Interviewer: What is the target?

Designer: It is a prevent-host-death family antitoxin from a type II toxin-antitoxin system of Streptomyces mirabilis, possibly just one domain of it.

Interviewer: The target sequence is MAAEQGIRIAEDGTPEVAMTHARANLTEFIREVRWGKKVSAFTERGERTAYVVPPEYFDQAQSDRRMVTAFHAVMSELPADERPQKFLELLVKKLDTMDSS

The starting design, a 79-residue minibinder, is SSPYLEARNELLEFLKEVAKEILAAGRAEEAFDEWVSAFEEFLSIQREFNLGEISEEEGERRMRELLEKARRILEKYGG

Co-folded model of the target and the binder:
Amino acid sequence: MAAEQGIRIAEDGTPEVAMTHARANLTEFIREVRWGKKVSAFTERGERTAYVVPPEYFDQAQSDRRMVTAFHAVMSELPADERPQKFLELLVKKLDTMDSS
Amino acid sequence: SSPYLEARNELLEFLKEVAKEILAAGRAEEAFDEWVSAFEEFLSIQREFNLGEISEEEGERRMRELLEKARRILEKYGG
């Protein structure tokens, strides 16, 4: 591992920085995450301990998770009194609320 | 500016529009299974992309194909 003191690229393509080098490389690492748009990781003893993600990655993942939650919430609210009209009304209403973010 | 994200967002807005048109036409009972199936497929593509199971290019392609399916649902039930 020729780049043990800095940012290295793992076999799966993920940029990594060992925690022992994190402070010295922090600014460069954050720049690579933002401009390279790569999910990246800090490591400790060769194992990933935390990920650093571009802001748009995080925002999209949160939006996607909220949609799945909304779908399941509506399914849970109406299983016994299932009326297609009410299901679609509630789901669309919840989805439109998320668009205001 | 991601092509996947553009296709995904366009499809989501269109699926919402289709549901609203179905509701306005009073045809929710007729259209329900097809619309929900399309929405579940949308969620599945999203999940596969987020888990790295499909590429950005494949995700975009599937979102655009699903958009055409959604257009057919609208033609069938939207009036």
């Amino acid at each position: 591992m020729a780049a043990e003191q800095g940012i290295r690229i793992a076999e799966d393509g993920t940029p990594e920085v060992a925690m022992t080098h994190a402070r010295a490389n922090l600014t460069e690492f954050i720049r690579e995450v933002r401009w390279g748009k790569k999910v990246s990781a800090f490591t400790e003893r060769g194992e990933r301990t935390a990920y650093v993600v571009p802001p748009e990655y995080f925002d999209q993942a949160q939006s996607d998770r909220r949609m799945v939650t909304a779908f399941h919430a509506v399914m849970s609210e109406l299983p016994a009194d299932e009326r297609p009209q009410k299901f679609l009304e509630l789901l669309v209403k919840k989805l439109d609320t998320m668009d205001s973010s | 500016s991601s092509p996947y994200l553009e296709a995904r967002n366009e499809l989501l807005e269109f699926l919402k529009e289709v549901a609203k048109e179905i509701l306005a036409a009073g045809r929710a009972e007729e259209a329900f299974d097809e619309w929900v199936s399309a929405f579940e497929e949308f969620l599945s593509i999203q999940r596969e992309f987020n888990l790295g199971e499909i590429s950005e290019e494949e995700g975009e392609r599937r979102m655009r194909e699903l958009l055409e399916k959604a257009r057919r649902i609208l033609e069938k039930y939207g009036g």

Where does it sit?

Designer: Its first two helices lie against a helical surface of the target, with nonpolar Met67, Phe71, Phe87, Leu88, Leu91 and Leu95 flanked by acidic Asp64, Asp96 and Asp99. All structures and outcomes here are computed predictions, unconfirmed by experiment. Each round mutates the binder and is compared with the reference, the best design so far.

Interviewer: We begin with Glu56→Gln, in the binder's third helix, where the glutamate has no steady target contact. What happens?

Designer: Predicted binding is unchanged. Glutamine makes no steady contact either, so removing the charge seems to matter little here. The starting design stays the reference.

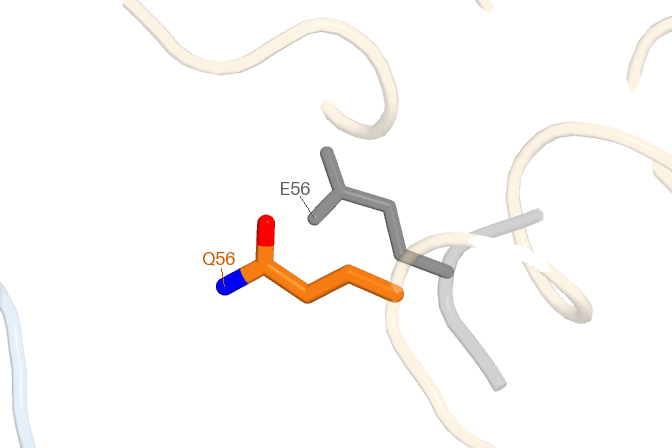
Binder Glu56→Gln, with the old side chain gray and the new one orange; target residues, blue in these close-ups, are too distant to appear. Dashes in these pictures mark polar contacts in a single prediction; a bond that most other predictions lack is treated as absent in the text.

Interviewer: Next is Leu5→Phe + Leu23→Phe + Phe32→Met. In the first helix, Leu5 touches target Gln60, and Leu23 meets target Gln85, Leu88 and Glu89. Phe32, in the second, rests on target Pro84, Phe87 and Leu88.

Designer: The predicted effect is strongly negative, and the set is dropped. No reliable pose emerges, so there are no new contacts to interpret and no single mutation to blame.

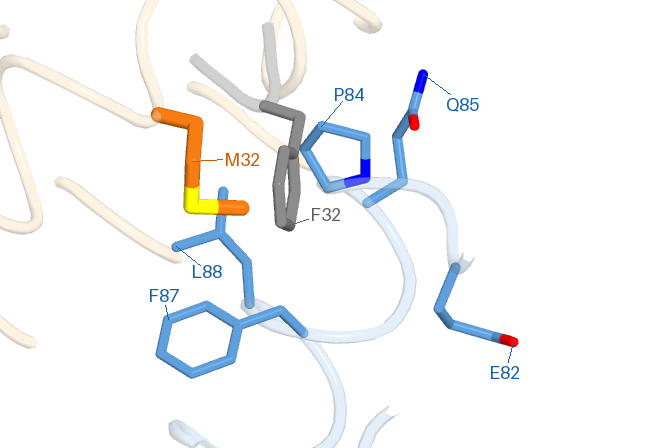
Binder Phe32→Met with target Pro84, Phe87 and Leu88.

Interviewer: What about Arg8→His + Leu23→Glu? Arg8 forms a salt bridge with target Asp64, and Leu23 still lies against target Gln85, Leu88 and Glu89.

Designer: Predicted binding is improved, making this the reference. His8 hydrogen-bonds to target Asp64, and the pose shifts so that binder Asn9 reaches target Gln60. Glu23 lies against target Glu89, an unpromising pairing of like charges. The shift may explain the gain, but neither mutation is isolated.

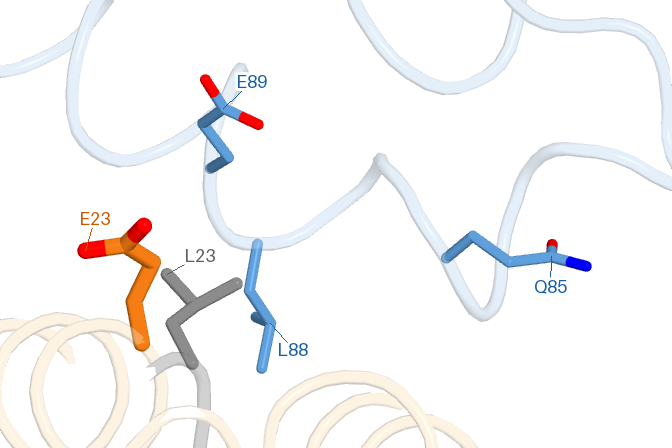
Binder Leu23→Glu with target Gln85, Leu88 and Glu89.

Interviewer: Then Ser1→Thr + Glu13→Gln. The terminal Ser1 grazes target Lys37, and Glu13, in the first helix, grazes target Ser63.

Designer: The predicted effect is neutral, so neither is kept. Thr1 has no steady partner, and Gln13 only brushes target Asp99. Both positions appear peripheral.

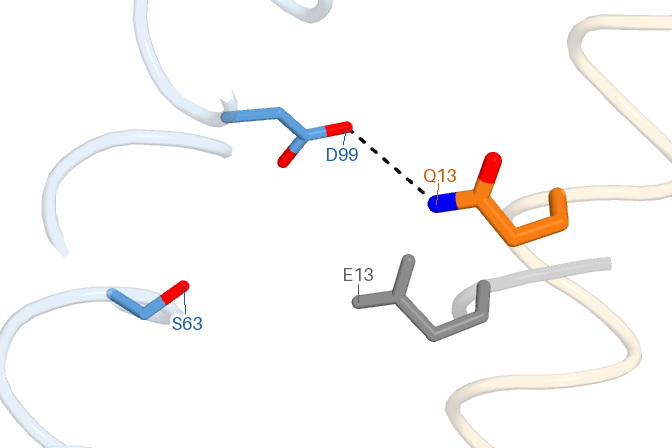
Binder Glu13→Gln with target Ser63 and Asp99.

Interviewer: How does Pro3→Ser + Asn9→Asp + Gly52→Arg fare? Asn9 hydrogen-bonds to target Gln60, while the two loop residues lack steady contacts.

Designer: The set is predicted to strengthen binding and becomes the reference. The pose shifts again. Arg52 hydrogen-bonds to target Thr14 and leans on target Val39, Asp9 only skims target Gln60, and Ser3 has no steady partner. A long side chain replacing glycine could extend the interface, though the three share the credit.

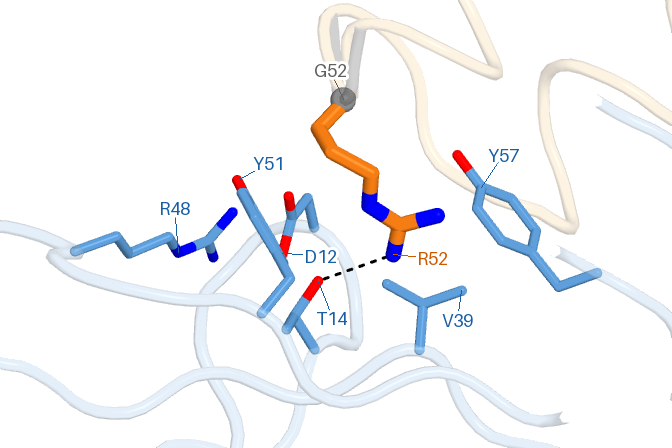
Binder Gly52→Arg with target Thr14, Val39, Arg48 and Tyr51, the old binder laid onto the new pose.

Interviewer: Now Leu5→Phe alone, with the leucine resting on target Gln60.

Designer: Predicted binding is unchanged, and leucine stays. The ring spreads over target Glu56, Tyr57 and Gln60, but that wider contact is apparently not enough by itself.

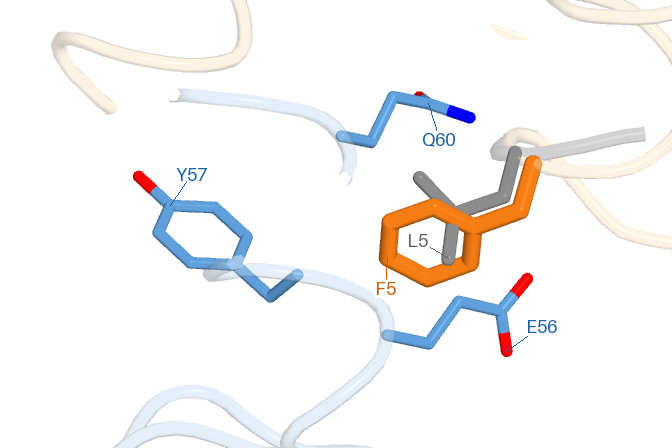
Binder Leu5→Phe with target Glu56, Tyr57 and Gln60.

Interviewer: And Leu5→Phe + Glu56→Gln? Leu5 touches target Gln60, and the binder's Glu56 has no steady partner.

Designer: The predicted effect is positive, and both enter the reference. Phe5 now also reaches target Lys37 and Pro54, with a backbone hydrogen bond to target Gln60. The amide of Gln56 hydrogen-bonds to the target backbone at Lys37 and Val39, and binder Glu57 gains a salt bridge with target Lys38. Each mutation was neutral alone, Gln56 on an earlier reference, so they may cooperate in seating the binder against this loop.

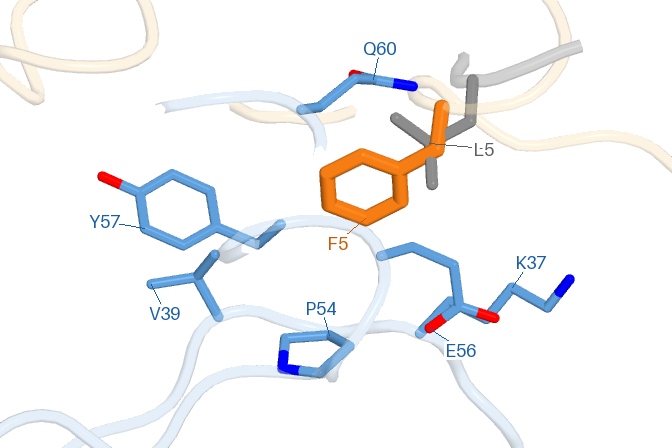
Binder Leu5→Phe with target Lys37, Pro54, Glu56, Tyr57 and Gln60.

Interviewer: Next comes Arg52→Val. The arginine hydrogen-bonds to target Thr14, touches target Val39 and sits near the like charge of target Arg48.

Designer: Predicted binding holds level, and arginine remains. Valine nestles against target Val39 and Tyr51. Nonpolar contact and relief from repulsion may offset the lost hydrogen bond.

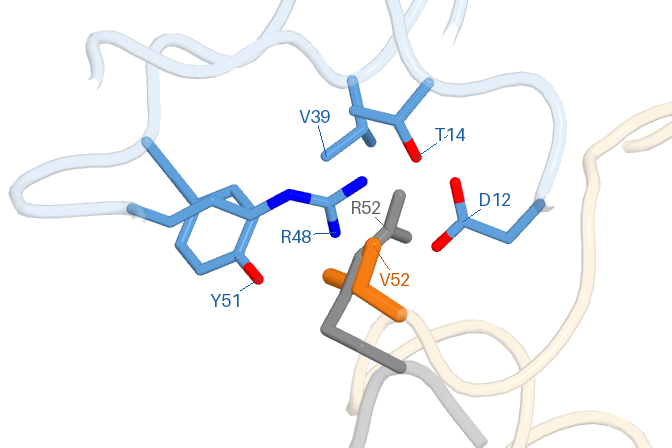
Binder Arg52→Val with target Thr14, Val39, Arg48 and Tyr51.

Interviewer: What of Phe5→Leu + Phe39→Leu? Phe5 covers the patch around target Tyr57, and Phe39, in the second helix, meets target Phe71, Leu91 and Leu95.

Designer: The pair is predicted to weaken binding sharply and is discarded. Leu5 keeps most of the ring's contacts. Leu39 touches target Met67 and Phe71 but no longer Leu91 or Leu95. An underfilled hydrophobic core is a plausible cause, though the mutations are not separated.

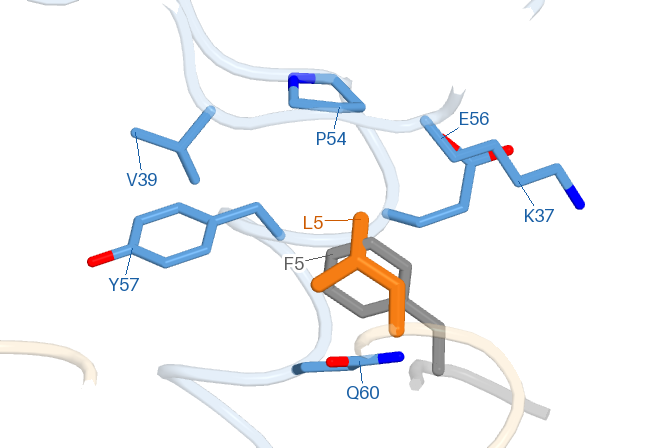
Binder Phe5→Leu with target Lys37, Pro54, Tyr57 and Gln60.

Interviewer: Then Glu29→Ala + Glu40→Tyr, both in the second helix. Glu29 touches target Pro84 and Gln85, with a backbone hydrogen bond to the proline, and Glu40 lies on target Phe71.

Designer: The predicted effect is neutral, and the reference stands. Ala29 barely reaches its old partners, while Tyr40 still lies on target Phe71. Neither glutamate seems essential.

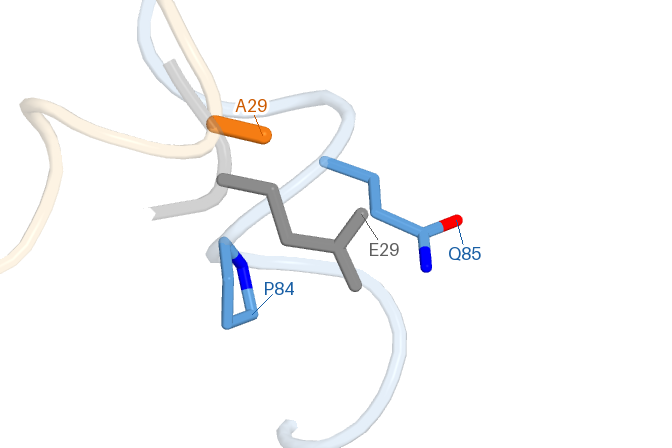
Binder Glu29→Ala with target Pro84 and Gln85.

Interviewer: How about Gln46→Asn + Arg52→Leu? Gln46, in the second helix, hydrogen-bonds to target Asp64, and Arg52 still contacts target Thr14 and Val39.

Designer: Predicted binding is unchanged, so neither is adopted. The shorter amide preserves the hydrogen bond, and Leu52 meets target Val39 and Tyr51 as valine did. Both look like even trades.

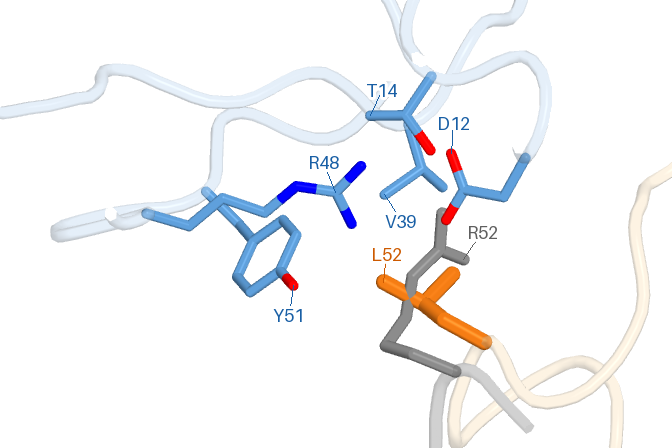
Binder Arg52→Leu with target Thr14, Val39, Arg48 and Tyr51.

Interviewer: Now Gln46→Pro, at that same contact with target Asp64.

Designer: Predicted binding is improved, giving a new reference. Proline still touches target Asp64, without the hydrogen bond. Nearby, binder Leu43 gains target Val68, Phe49 gains target Val39, and Asn50 hydrogen-bonds to target Tyr57. Proline often bends a helix, which may fit these neighbors more closely to the target.

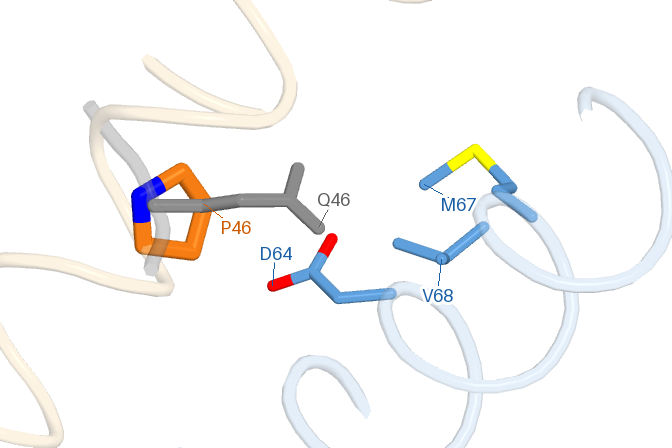
Binder Gln46→Pro with target Asp64, Met67 and Val68.

Interviewer: Next is Phe5→Lys + Leu43→Met. Phe5 spans target Lys37, Pro54, Glu56, Tyr57 and Gln60, while Leu43 rests on target Val68 and Phe71.

Designer: The predicted effect is negative, and both are rejected. Met43 keeps the leucine's partners, but Lys5 merely brushes target Gln60, and binder Gln56 loses its hydrogen bonds to the target backbone. That points tentatively to lysine, whose flexible, charged chain may suit this patch less than leucine or phenylalanine.

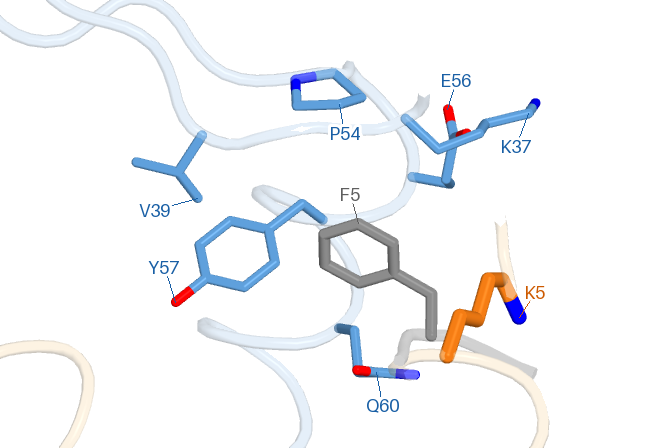
Binder Phe5→Lys with target Lys37, Pro54, Glu56, Tyr57 and Gln60.

Interviewer: And Ala19→Ser + Phe39→Ile? Ala19, in the first helix, touches target Leu88, and Phe39 meets target Phe71, Leu91 and Leu95.

Designer: Predicted binding is greatly reduced, so the reference stays. Ser19 only grazes target Leu88 and Val92, and Ile39 retains just target Phe71. As with leucine, the smaller side chain at 39 may leave a gap, though a hydroxyl beside nonpolar residues could also cost something.

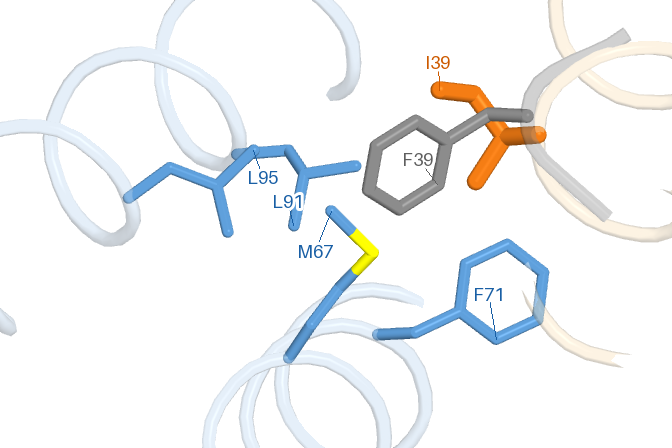
Binder Phe39→Ile with target Phe71, Leu91 and Leu95.

Interviewer: What does Asp9→Arg do? The aspartate now hydrogen-bonds to target Gln60.

Designer: It leaves predicted binding unchanged and is not kept. Arginine scarcely reaches target Gln60, suggesting that neither this hydrogen bond nor the charge matters much.

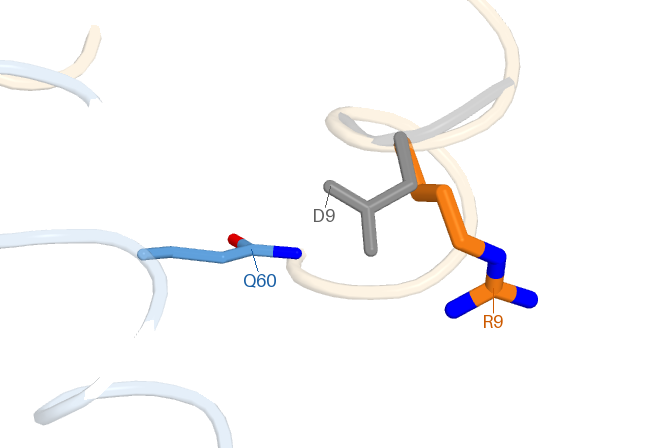
Binder Asp9→Arg with target Gln60.

Interviewer: Then Glu57→Ile, in the third helix, where the glutamate pairs with target Lys38.

Designer: The predicted effect is neutral, and glutamate stays. Isoleucine gives up the salt bridge and only skims target Asp12 and Gly13, so that charge pair appears dispensable.

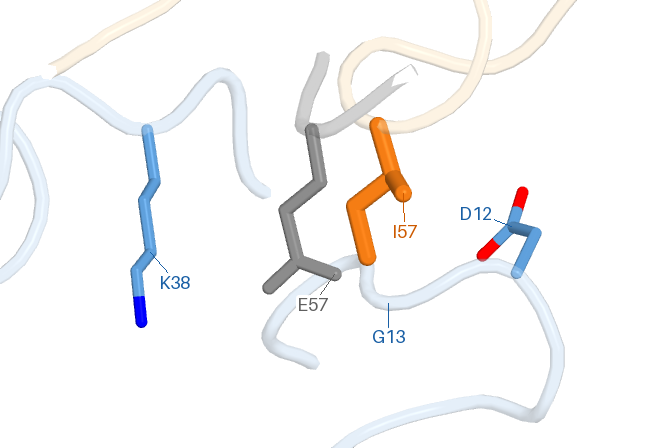
Binder Glu57→Ile with target Asp12, Gly13 and Lys38.

Interviewer: How about Phe39→Tyr, facing target Phe71, Leu91 and Leu95?

Designer: Predicted binding is unchanged, and phenylalanine remains. Tyrosine keeps the same partners, which supports the idea that this position needs an aromatic ring's size and reach.

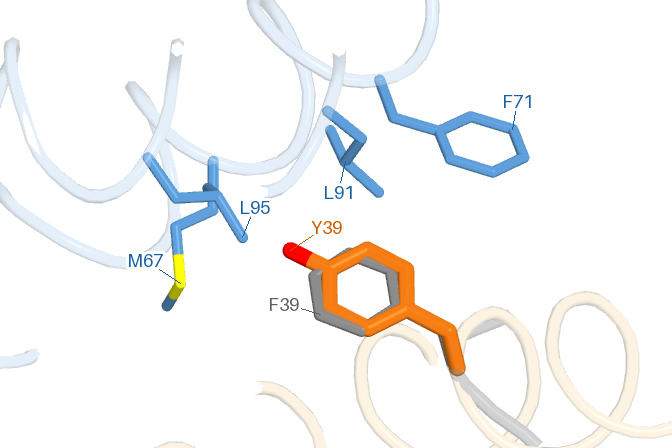
Binder Phe39→Tyr with target Phe71, Leu91 and Leu95.

Interviewer: Now Glu29→Pro + Arg52→Glu. Glu29 contacts target Pro84 and Gln85, while Arg52 hydrogen-bonds to target Thr14, touches target Tyr51 and lies near target Arg48.

Designer: The pair is predicted to weaken binding and is dropped. Pro29 hardly touches target Pro84, and Glu52 hydrogen-bonds to target Tyr51 instead of Thr14. Earlier substitutions shed similar contacts without penalty, so the contacts do not explain this result.

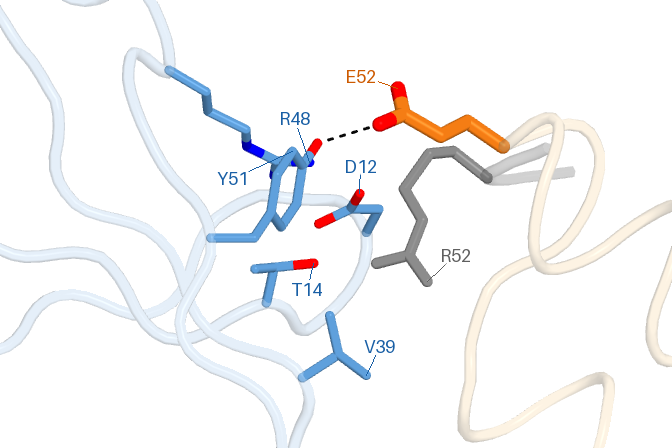
Binder Arg52→Glu with target Thr14, Arg48 and Tyr51.

Interviewer: Which design is best overall?

Designer: The current reference, carrying Pro3→Ser + Leu5→Phe + Arg8→His + Asn9→Asp + Leu23→Glu + Gln46→Pro + Gly52→Arg + Glu56→Gln. Its predicted binding is greatly improved over the start, and its interface is modelled with confidence.

Its sequence is SSSYFEAHDELLEFLKEVAKEIEAAGRAEEAFDEWVSAFEEFLSIPREFNLREISQEEGERRMRELLEKARRILEKYGG

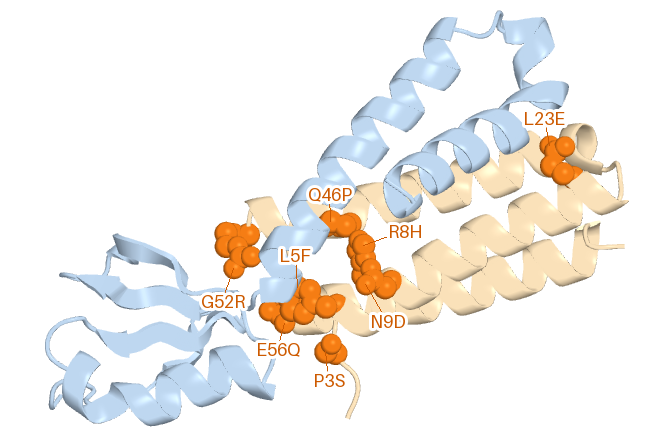
The final complex, with the target pale blue, the binder pale orange and the mutated side chains as orange spheres.

Interviewer: So what does this target want from a binder?

Designer: The predictions favor a hydrophobic core, with binder Phe32, Trp35, Val36, Phe39 and Leu43 covering target Phe71, Phe87, Leu91 and their neighbors. Position 39 seems to need an aromatic ring, either phenylalanine or tyrosine. Beside the core, binder Lys16 and Lys20 pair with target Asp96, though neither is tested by mutation.

Toward the target's Lys37 loop, they favor phenylalanine at binder position 5 together with glutamine at 56, and proline at 46 beside target Asp64. Binder positions 9 and 57 are tolerant, and 52 accepts arginine, valine or leucine.

They argue against leucine or isoleucine at 39, lysine at 5, and proline at 29 combined with glutamate at 52. The set with Phe23 and Met32 is also one to avoid. All these warnings come from combined mutations, so the blame on any one residue remains an inference.